Nanobody substitutions at the surface of a TusA-related sulfurtransferase

The target is a bacterial TusA-related sulfurtransferase.

Target sequence: MSEVLEFDEQVDITDKVCPLTFVTAKVAIEELDDGQVLAIRMNDGEPVQNVPRSFKEDGHKILKLNDNEDGTYTLFVRKVEE

Starting nanobody, numbered sequentially rather than by an antibody scheme: QVQLQESGGGLVQPGGSLTLSCAASGYTFDDYNMGWFRQAPGKENEGVAAIHLLGILTTYADSVKGRFTISRDNAKDTVYLRMNSLKPEDTAIYYCASGKFSLSLRGEWDYWGQGTQVTVSS

The two are predicted to dock like this:
Amino acid sequence: MSEVLEFDEQVDITDKVCPLTFVTAKVAIEELDDGQVLAIRMNDGEPVQNVPRSFKEDGHKILKLNDNEDGTYTLFVRKVEE
Amino acid sequence: QVQLQESGGGLVQPGGSLTLSCAASGYTFDDYNMGWFRQAPGKENEGVAAIHLLGILTTYADSVKGRFTISRDNAKDTVYLRMNSLKPEDTAIYYCASGKFSLSLRGEWDYWGQGTQVTVSS
């Protein structure tokens, strides 16, 4: 496995519940420049389904979703400006 | 009315291959994770493979890793299970399932198909 999937910022939302999960991640990506990558660590369940879909619907690019093998997942999203 | 219809099952020799298909209708397929489960005679239902609604992550039971591949085609509302290197212990009824909230093979899944028989025997 390559170390190559780099990110510019990261956020951990495992201590949040809906709707704060997506809101926290959205605030984080809004602070990035176009083309930068956010890494988002989240719990299994609703966040793993809803957060990637919400970012895709907002027009950002989903790069990868990793299973951390501890009940959490990390999503990598590239910010895309209009 | 939600409908999941499996196909592609049959009799195959050990070491052989099969590909199962599951056609979905009656709901927004793109909004659901999909999974394959199996139940052998006298045994409990076992999760086999799951795939994220966006196709960006797949999960497999340890017993099938490296042999089975799950995939989905959202344009056709269809999920597939390609099974290679089949063994007698893979003999079971295979069920397609849709789930809204979890990718877990042990999680709760919302809709279920009728099943298709796979028999691995010489």

All structures and binding changes here come from a model's prediction of each variant's interface, not from measurement.

What happens when the nanobody takes Thr58 to Glu in CDR2, along with Gly99 to Ala, Phe101 to Tyr and Ser102 to Thr in CDR3?

The variant is predicted to bind better and becomes the parent, the design on which further variants are built and judged. Phe101 lay against target Glu46, whereas Tyr101 also meets target Gly45 and Gln49, with a hydrogen bond between its backbone and that of Gly45. Binder Thr102 and the Leu103 backbone gain hydrogen bonds to target Asp44, and Leu103 settles against target Val48 and Tyr73. A better seated CDR3 probably explains the gain, though no single substitution can be credited.

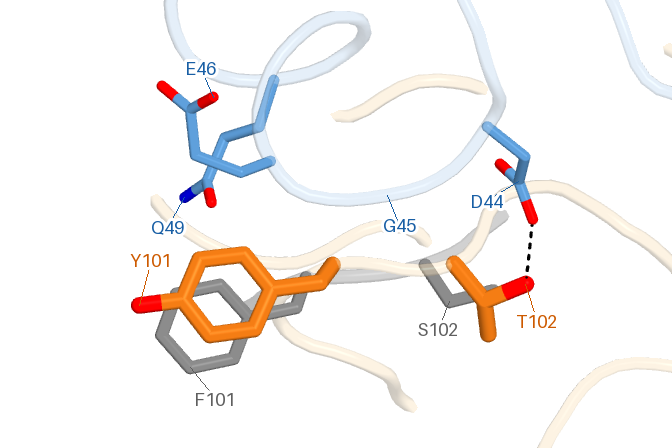
Phe101 to Tyr and Ser102 to Thr beside target Asp44, Gly45, Glu46 and Gln49, with old side chains gray, new ones orange and target residues blue. The close-ups each come from a single predicted structure, whose polar contacts are dashed; only those that persist from model to model count as bonds in the text.

How does Asp30 to Glu in CDR1 fare when paired with Glu108 to Pro in CDR3?

The pair comes out ahead in the prediction and is carried forward. Neither position has a lasting contact with the target before or after, and binder Tyr101 loses its backbone bond to target Gly45, so the contacts do not explain the gain.

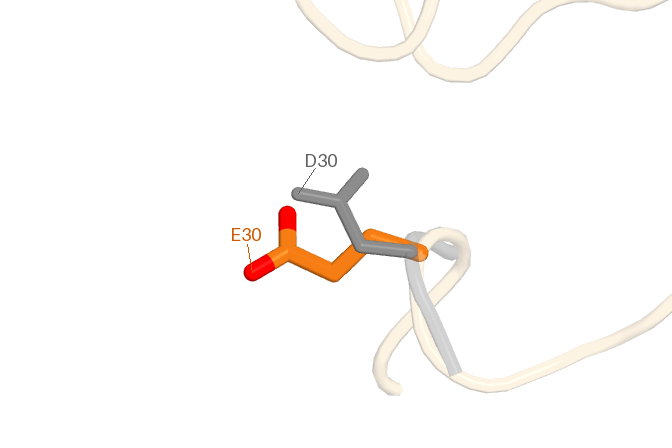
Asp30 to Glu, with no target residue near enough to draw.

What does Thr102 to Gln do in CDR3?

It is predicted to impair binding severely, and Thr102 stays. Threonine's hydrogen bond to target Asp44 gives way to a glancing contact with target Gln49. Binder Leu103 lets go of target Asp44 and Val48, and binder His52 of target Pro52, suggesting that the longer side chain unsettles the surrounding fit.

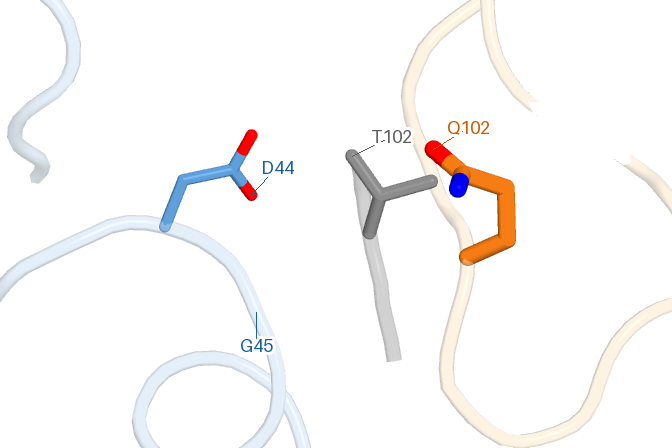
Thr102 to Gln beside target Asp44 and Gly45.

How does the nanobody respond to Ser104 to Thr in CDR3?

It is predicted to bind worse, so the parent stands. Both residues only graze target Asp44 and Tyr73, but binder Thr102 loses its bond to target Asp44, while binder Leu57 and Tyr101 part from target Asp67 and Gln49, respectively. The added methyl group may nudge the loop out of position.

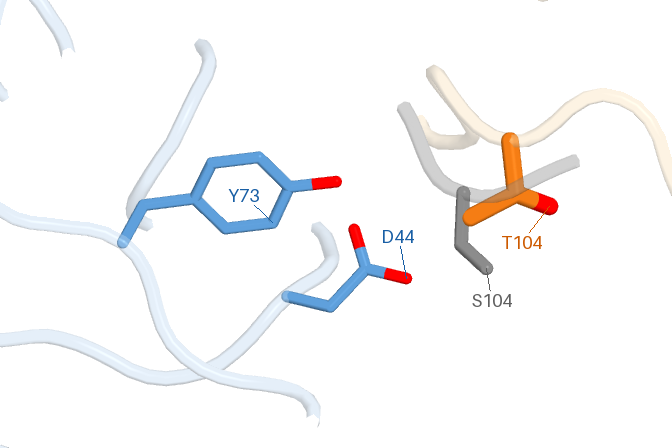
Ser104 to Thr near target Asp44 and Tyr73.

What follows from Leu53 to Phe, Leu54 to Asp and Leu57 to Phe in CDR2, together with Leu103 to Phe in CDR3?

The set is predicted to be strongly deleterious and is dropped. In the parent, these leucines cover target Gln49, Pro52, Lys56, Leu65, Asp67, Tyr73 and Val48. The variant cannot be placed reliably on the target, so its contacts are unknown. Extra bulk or a charge beside the nonpolar Pro52 could be responsible.

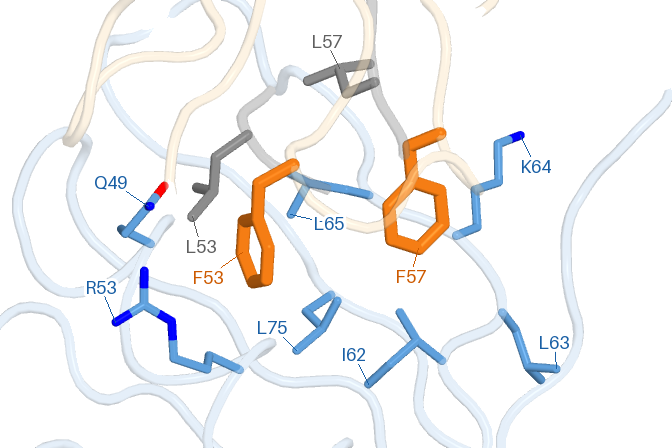
Leu57 to Phe and Leu53 to Phe, with target residues including Gln49, Arg53, Ile62 and Leu65.

What is the effect of Leu103 to Ile in CDR3?

The substitution is predicted to be beneficial and joins the parent. Like leucine, isoleucine bonds through its backbone to target Asp44 and rests against target Val48 and Tyr73. Branching closer to the backbone may suit this hydrophobic patch, but the unchanged contacts do not establish a cause.

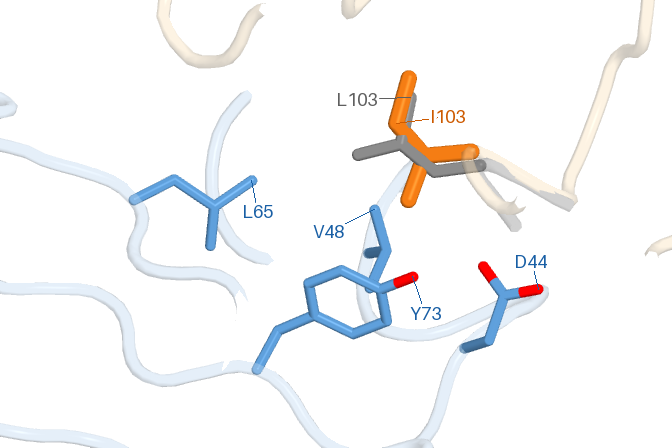
Leu103 to Ile among target Asp44, Val48, Leu65 and Tyr73.

Where do Leu53 to Phe and Gly55 to Asp in CDR2, with Lys100 to Leu and Thr102 to Gly in CDR3, leave the design?

The combination is predicted to be roughly neutral and is not adopted. Phe53 reaches target Arg53 as well as Gln49, which gains hydrogen bonds from binder Asp31, Asn33 and Leu100. Thr102's bond to target Asp44 is lost, but the backbones of binder Gly102 and Ser104 bond to target Gly45 and Asp44, respectively. Binder Ile103 leaves target Val48, and Asp55 finds no stable partner. Gains and losses may cancel.

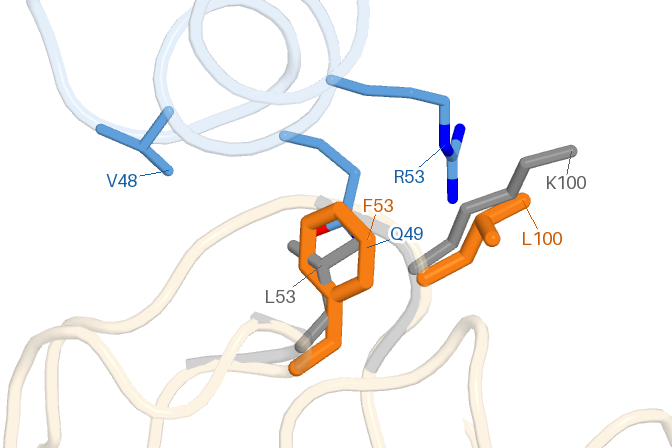
Leu53 to Phe and Lys100 to Leu near target Val48, Gln49 and Arg53.

What happens with Leu54 to Thr in CDR2?

The variant falls far behind in the prediction, and leucine is retained. Leu54 lies against target Pro52 and Lys56, whereas threonine yields no dependable model of the complex. A short polar side chain probably cannot cover the proline ring and the lysine's hydrocarbon stem as leucine does.

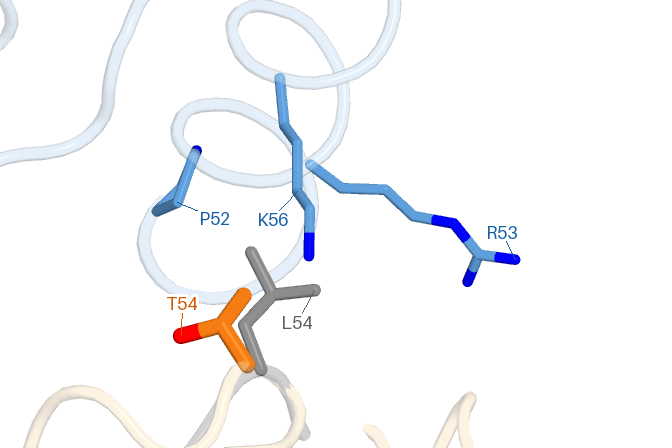
Leu54 to Thr beside target Pro52, Arg53 and Lys56.

How does CDR3 take Lys100 to Leu, Tyr101 to Phe, Ile103 to Leu and Pro108 to Glu together?

They are predicted to impair binding and are set aside. Phe101 regains the backbone bond to target Gly45 but lacks tyrosine's contact with target Gln49, and contacts at the other positions are unchanged. Undoing the earlier isoleucine substitution may contribute, although this variant cannot separate the effects.

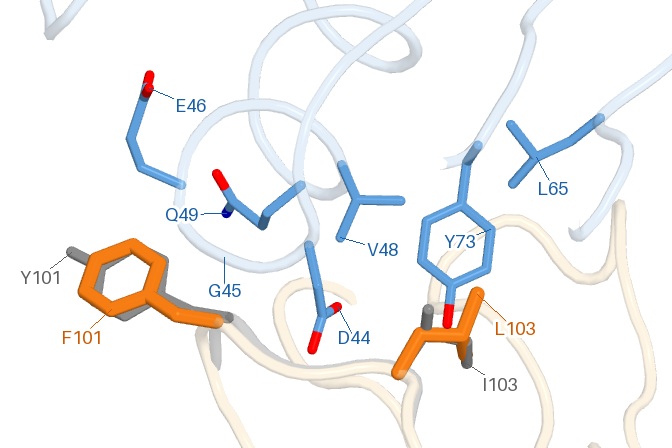
Tyr101 to Phe and Ile103 to Leu, with target residues including Gly45, Glu46, Val48 and Tyr73.

What comes of pairing Tyr101 to Gln with Ser104 to Thr in CDR3?

This variant is predicted to bind worse, leaving the parent in place. Gln101 only brushes target Gly45, Glu46 and Gln49, which tyrosine's broad ring covered. Binder Asp31 also loses its salt bridge to target Arg53. Binder Leu57 and Thr102 part from target Asp67 and Asp44, as they did with Thr104 alone, so both substitutions may carry a cost.

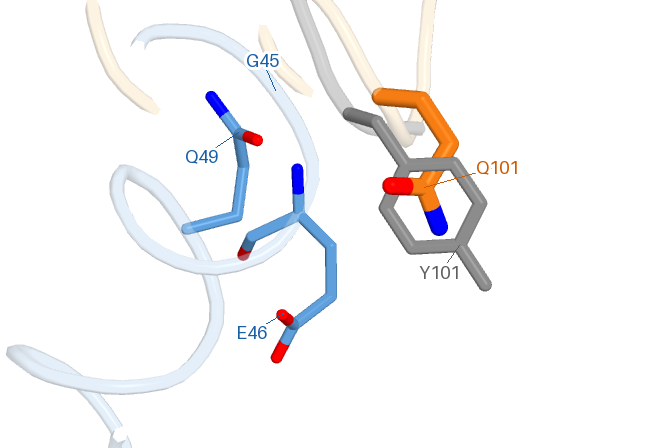
Tyr101 to Gln beside target Gly45, Glu46 and Gln49.

What is the result of Leu57 to Tyr in CDR2 plus Lys100 to Asn in CDR3?

The pair is predicted to be highly deleterious and is discarded. Tyr57 keeps leucine's contacts with target Leu65, Asp67 and Tyr73 and adds a hydrogen bond to Asp67. The backbones of binder Asn100 and Asp31 also bond to target Gln49. However, binder His52 loses contact with target Leu65, so the larger ring may disturb packing that the extra hydrogen bonds cannot make up for.

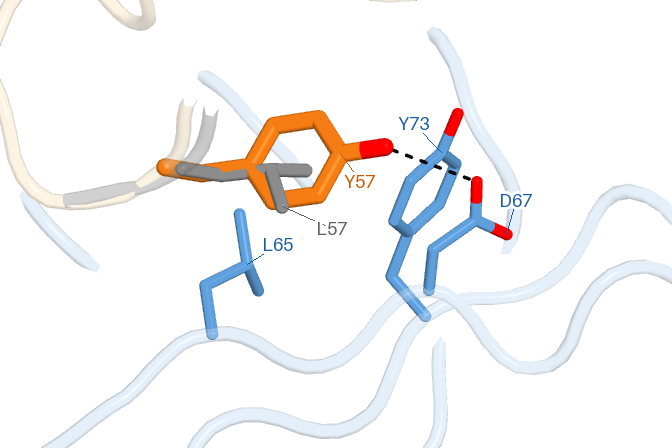
Leu57 to Tyr beside target Leu65, Asp67 and Tyr73.

How does Ser104 to Thr fare alone, now that the parent carries Ile103?

It is predicted to bind much worse, and serine stays. Position 104 still just skims target Asp44 and Tyr73. Binder Thr102 and Leu57 again lose their holds on target Asp44 and Asp67, and this time binder Tyr101 leaves target Gly45. The recurring losses suggest that threonine acts indirectly, through the seating of the loops.

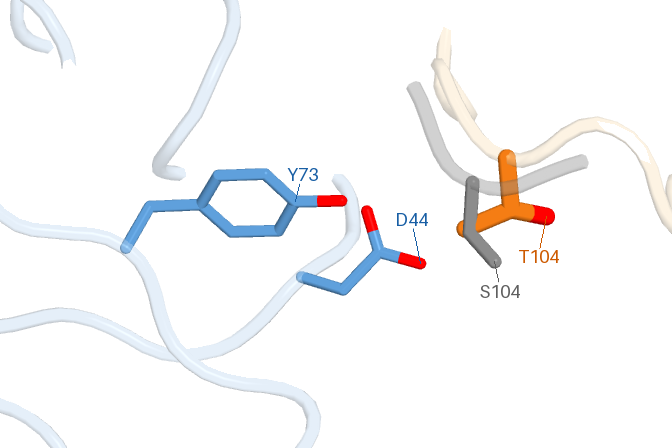
Ser104 to Thr with target Asp44 and Tyr73.

What do Leu54 to Val in CDR2 and Tyr101 to Phe in CDR3 do together?

They are predicted to impair binding greatly, and neither is kept. No trustworthy arrangement emerges to compare with the parent, where Leu54 covers target Pro52 and Lys56, and Tyr101 covers target Gly45, Glu46 and Gln49. Valine's shorter reach is a plausible suspect, since other designs dock with Phe101, but it is not tested alone.

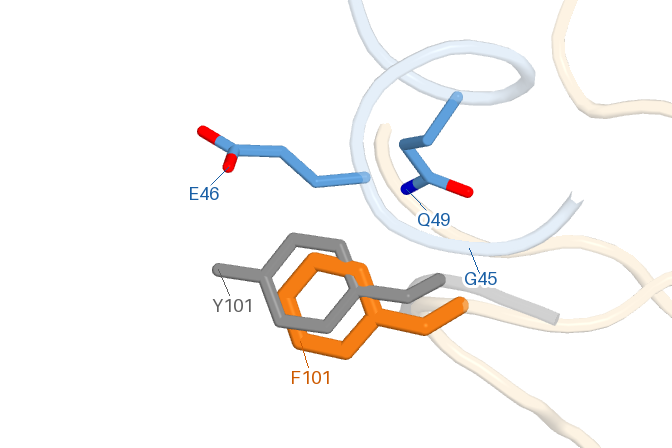
Tyr101 to Phe near target Gly45, Glu46 and Gln49.

What does Asn33 to His do in CDR1?

It is predicted to improve binding, and this variant becomes the parent. Asparagine had no consistent target contact, while histidine lightly touches target Val48 and Gln49. The ring may fill a little spare space, though such faint contact is only a partial explanation.

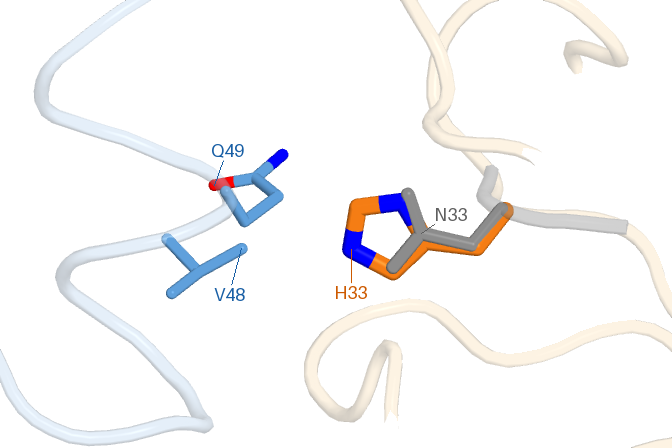
Asn33 to His near target Val48 and Gln49.

How does Leu57 to Phe in CDR2 combine with Lys100 to Val, Tyr101 to Asn and Thr102 to Gly in CDR3?

The variant comes out far behind in the prediction and is dropped. Positions 57, 100 and 101 keep their target partners, but Gly102 lacks threonine's hydrogen bond to target Asp44. Binder Ser104 gains a backbone bond to that aspartate, and binder His33 sits more firmly on target Gln49. As in the Tyr57 variant, binder His52 loses target Leu65. Crowding in CDR2 and smaller side chains in CDR3 could both matter.

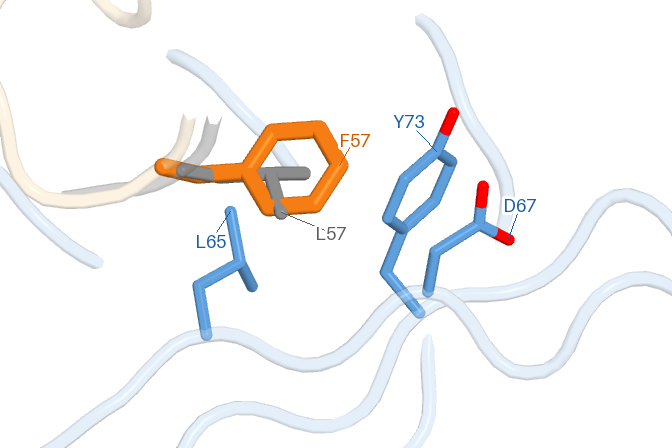
Leu57 to Phe beside target Leu65, Asp67 and Tyr73.

What is the effect of Ser104 to Tyr in CDR3?

It is predicted to be deleterious, so the parent is unchanged. Despite its size, tyrosine makes the same marginal contact with target Asp44 and Tyr73 as serine. The contacts offer no reason for the decline.

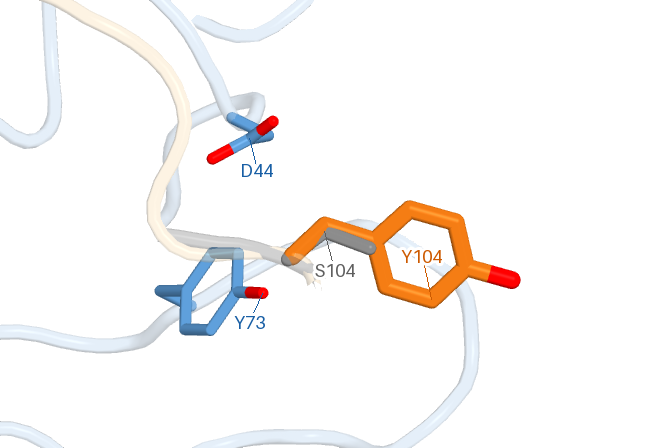
Ser104 to Tyr near target Asp44 and Tyr73.

What happens when CDR2 takes Ile56 to Val and Leu57 to Phe?

The variant is predicted to bind worse and is not retained. Ile56 spans target Pro52, Ile62 and Leu65, but the shorter valine reaches only Ile62, while Phe57 adds no partners to leucine's. Reduced hydrophobic coverage is a likely cause, though the ring may also contribute.

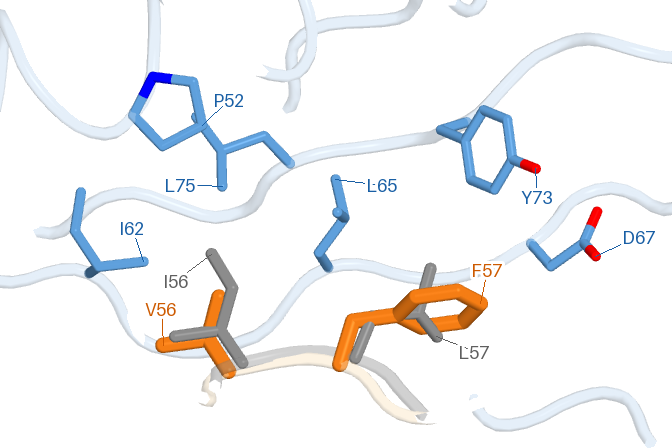
Ile56 to Val and Leu57 to Phe, with target residues including Pro52, Ile62, Leu65 and Tyr73.

How does Leu54 to Gln in CDR2 compare with the parent?

It is predicted to bind far worse, and Leu54 remains. Glutamine still meets target Pro52 but trades target Lys56 for Arg53, hydrogen bonding to the arginine's backbone. Together with the threonine, aspartate and valine variants, this suggests that the site needs both leucine's length and its nonpolar character.

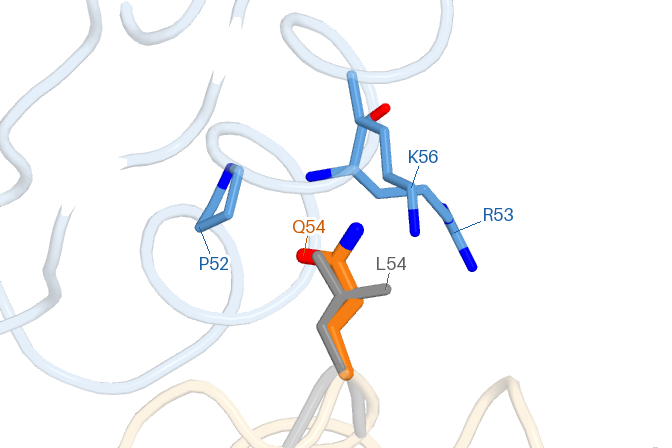
Leu54 to Gln beside target Pro52, Arg53 and Lys56.

The best design overall carries Asp30 to Glu, Asn33 to His, Thr58 to Glu, Gly99 to Ala, Phe101 to Tyr, Ser102 to Thr, Leu103 to Ile and Glu108 to Pro. It is predicted to bind far better than the starting nanobody, and its interface is modelled with confidence.

Final sequence: QVQLQESGGGLVQPGGSLTLSCAASGYTFEDYHMGWFRQAPGKENEGVAAIHLLGILETYADSVKGRFTISRDNAKDTVYLRMNSLKPEDTAIYYCASAKYTISLRGPWDYWGQGTQVTVSS

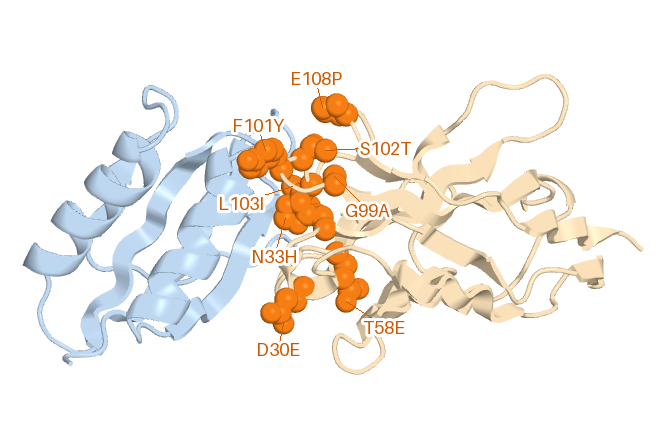
The whole final complex, with the target pale blue, the binder pale orange and side chains that differ from the start as orange spheres.

Against this target, the predictions favor aliphatic side chains in CDR2: leucine at 54 over target Pro52 and Lys56, isoleucine at 56 across target Pro52, Ile62 and Leu65, and leucine at 57 against target Leu65, Asp67 and Tyr73. Around them, binder His52 bonds to the backbone of target Val48, binder Leu53 rests on target Gln49, and binder Asp31 pairs with target Arg53. In CDR3, they favor tyrosine at 101 over target Gly45 and Glu46, threonine at 102 to hydrogen bond with target Asp44, and isoleucine at 103 against target Val48 and Tyr73. At the margins, histidine is preferred at binder position 33 and the small serine at 104.

The predictions disfavor shorter or polar residues at binder position 54, glutamine at 102, and threonine or tyrosine at 104. Variants with valine at 56, an aromatic ring at 57 or no ring at 101 also fall behind, though these appear only alongside other substitutions. Added hydrogen bonds are no assurance of better predicted binding when they come at the expense of hydrophobic fit.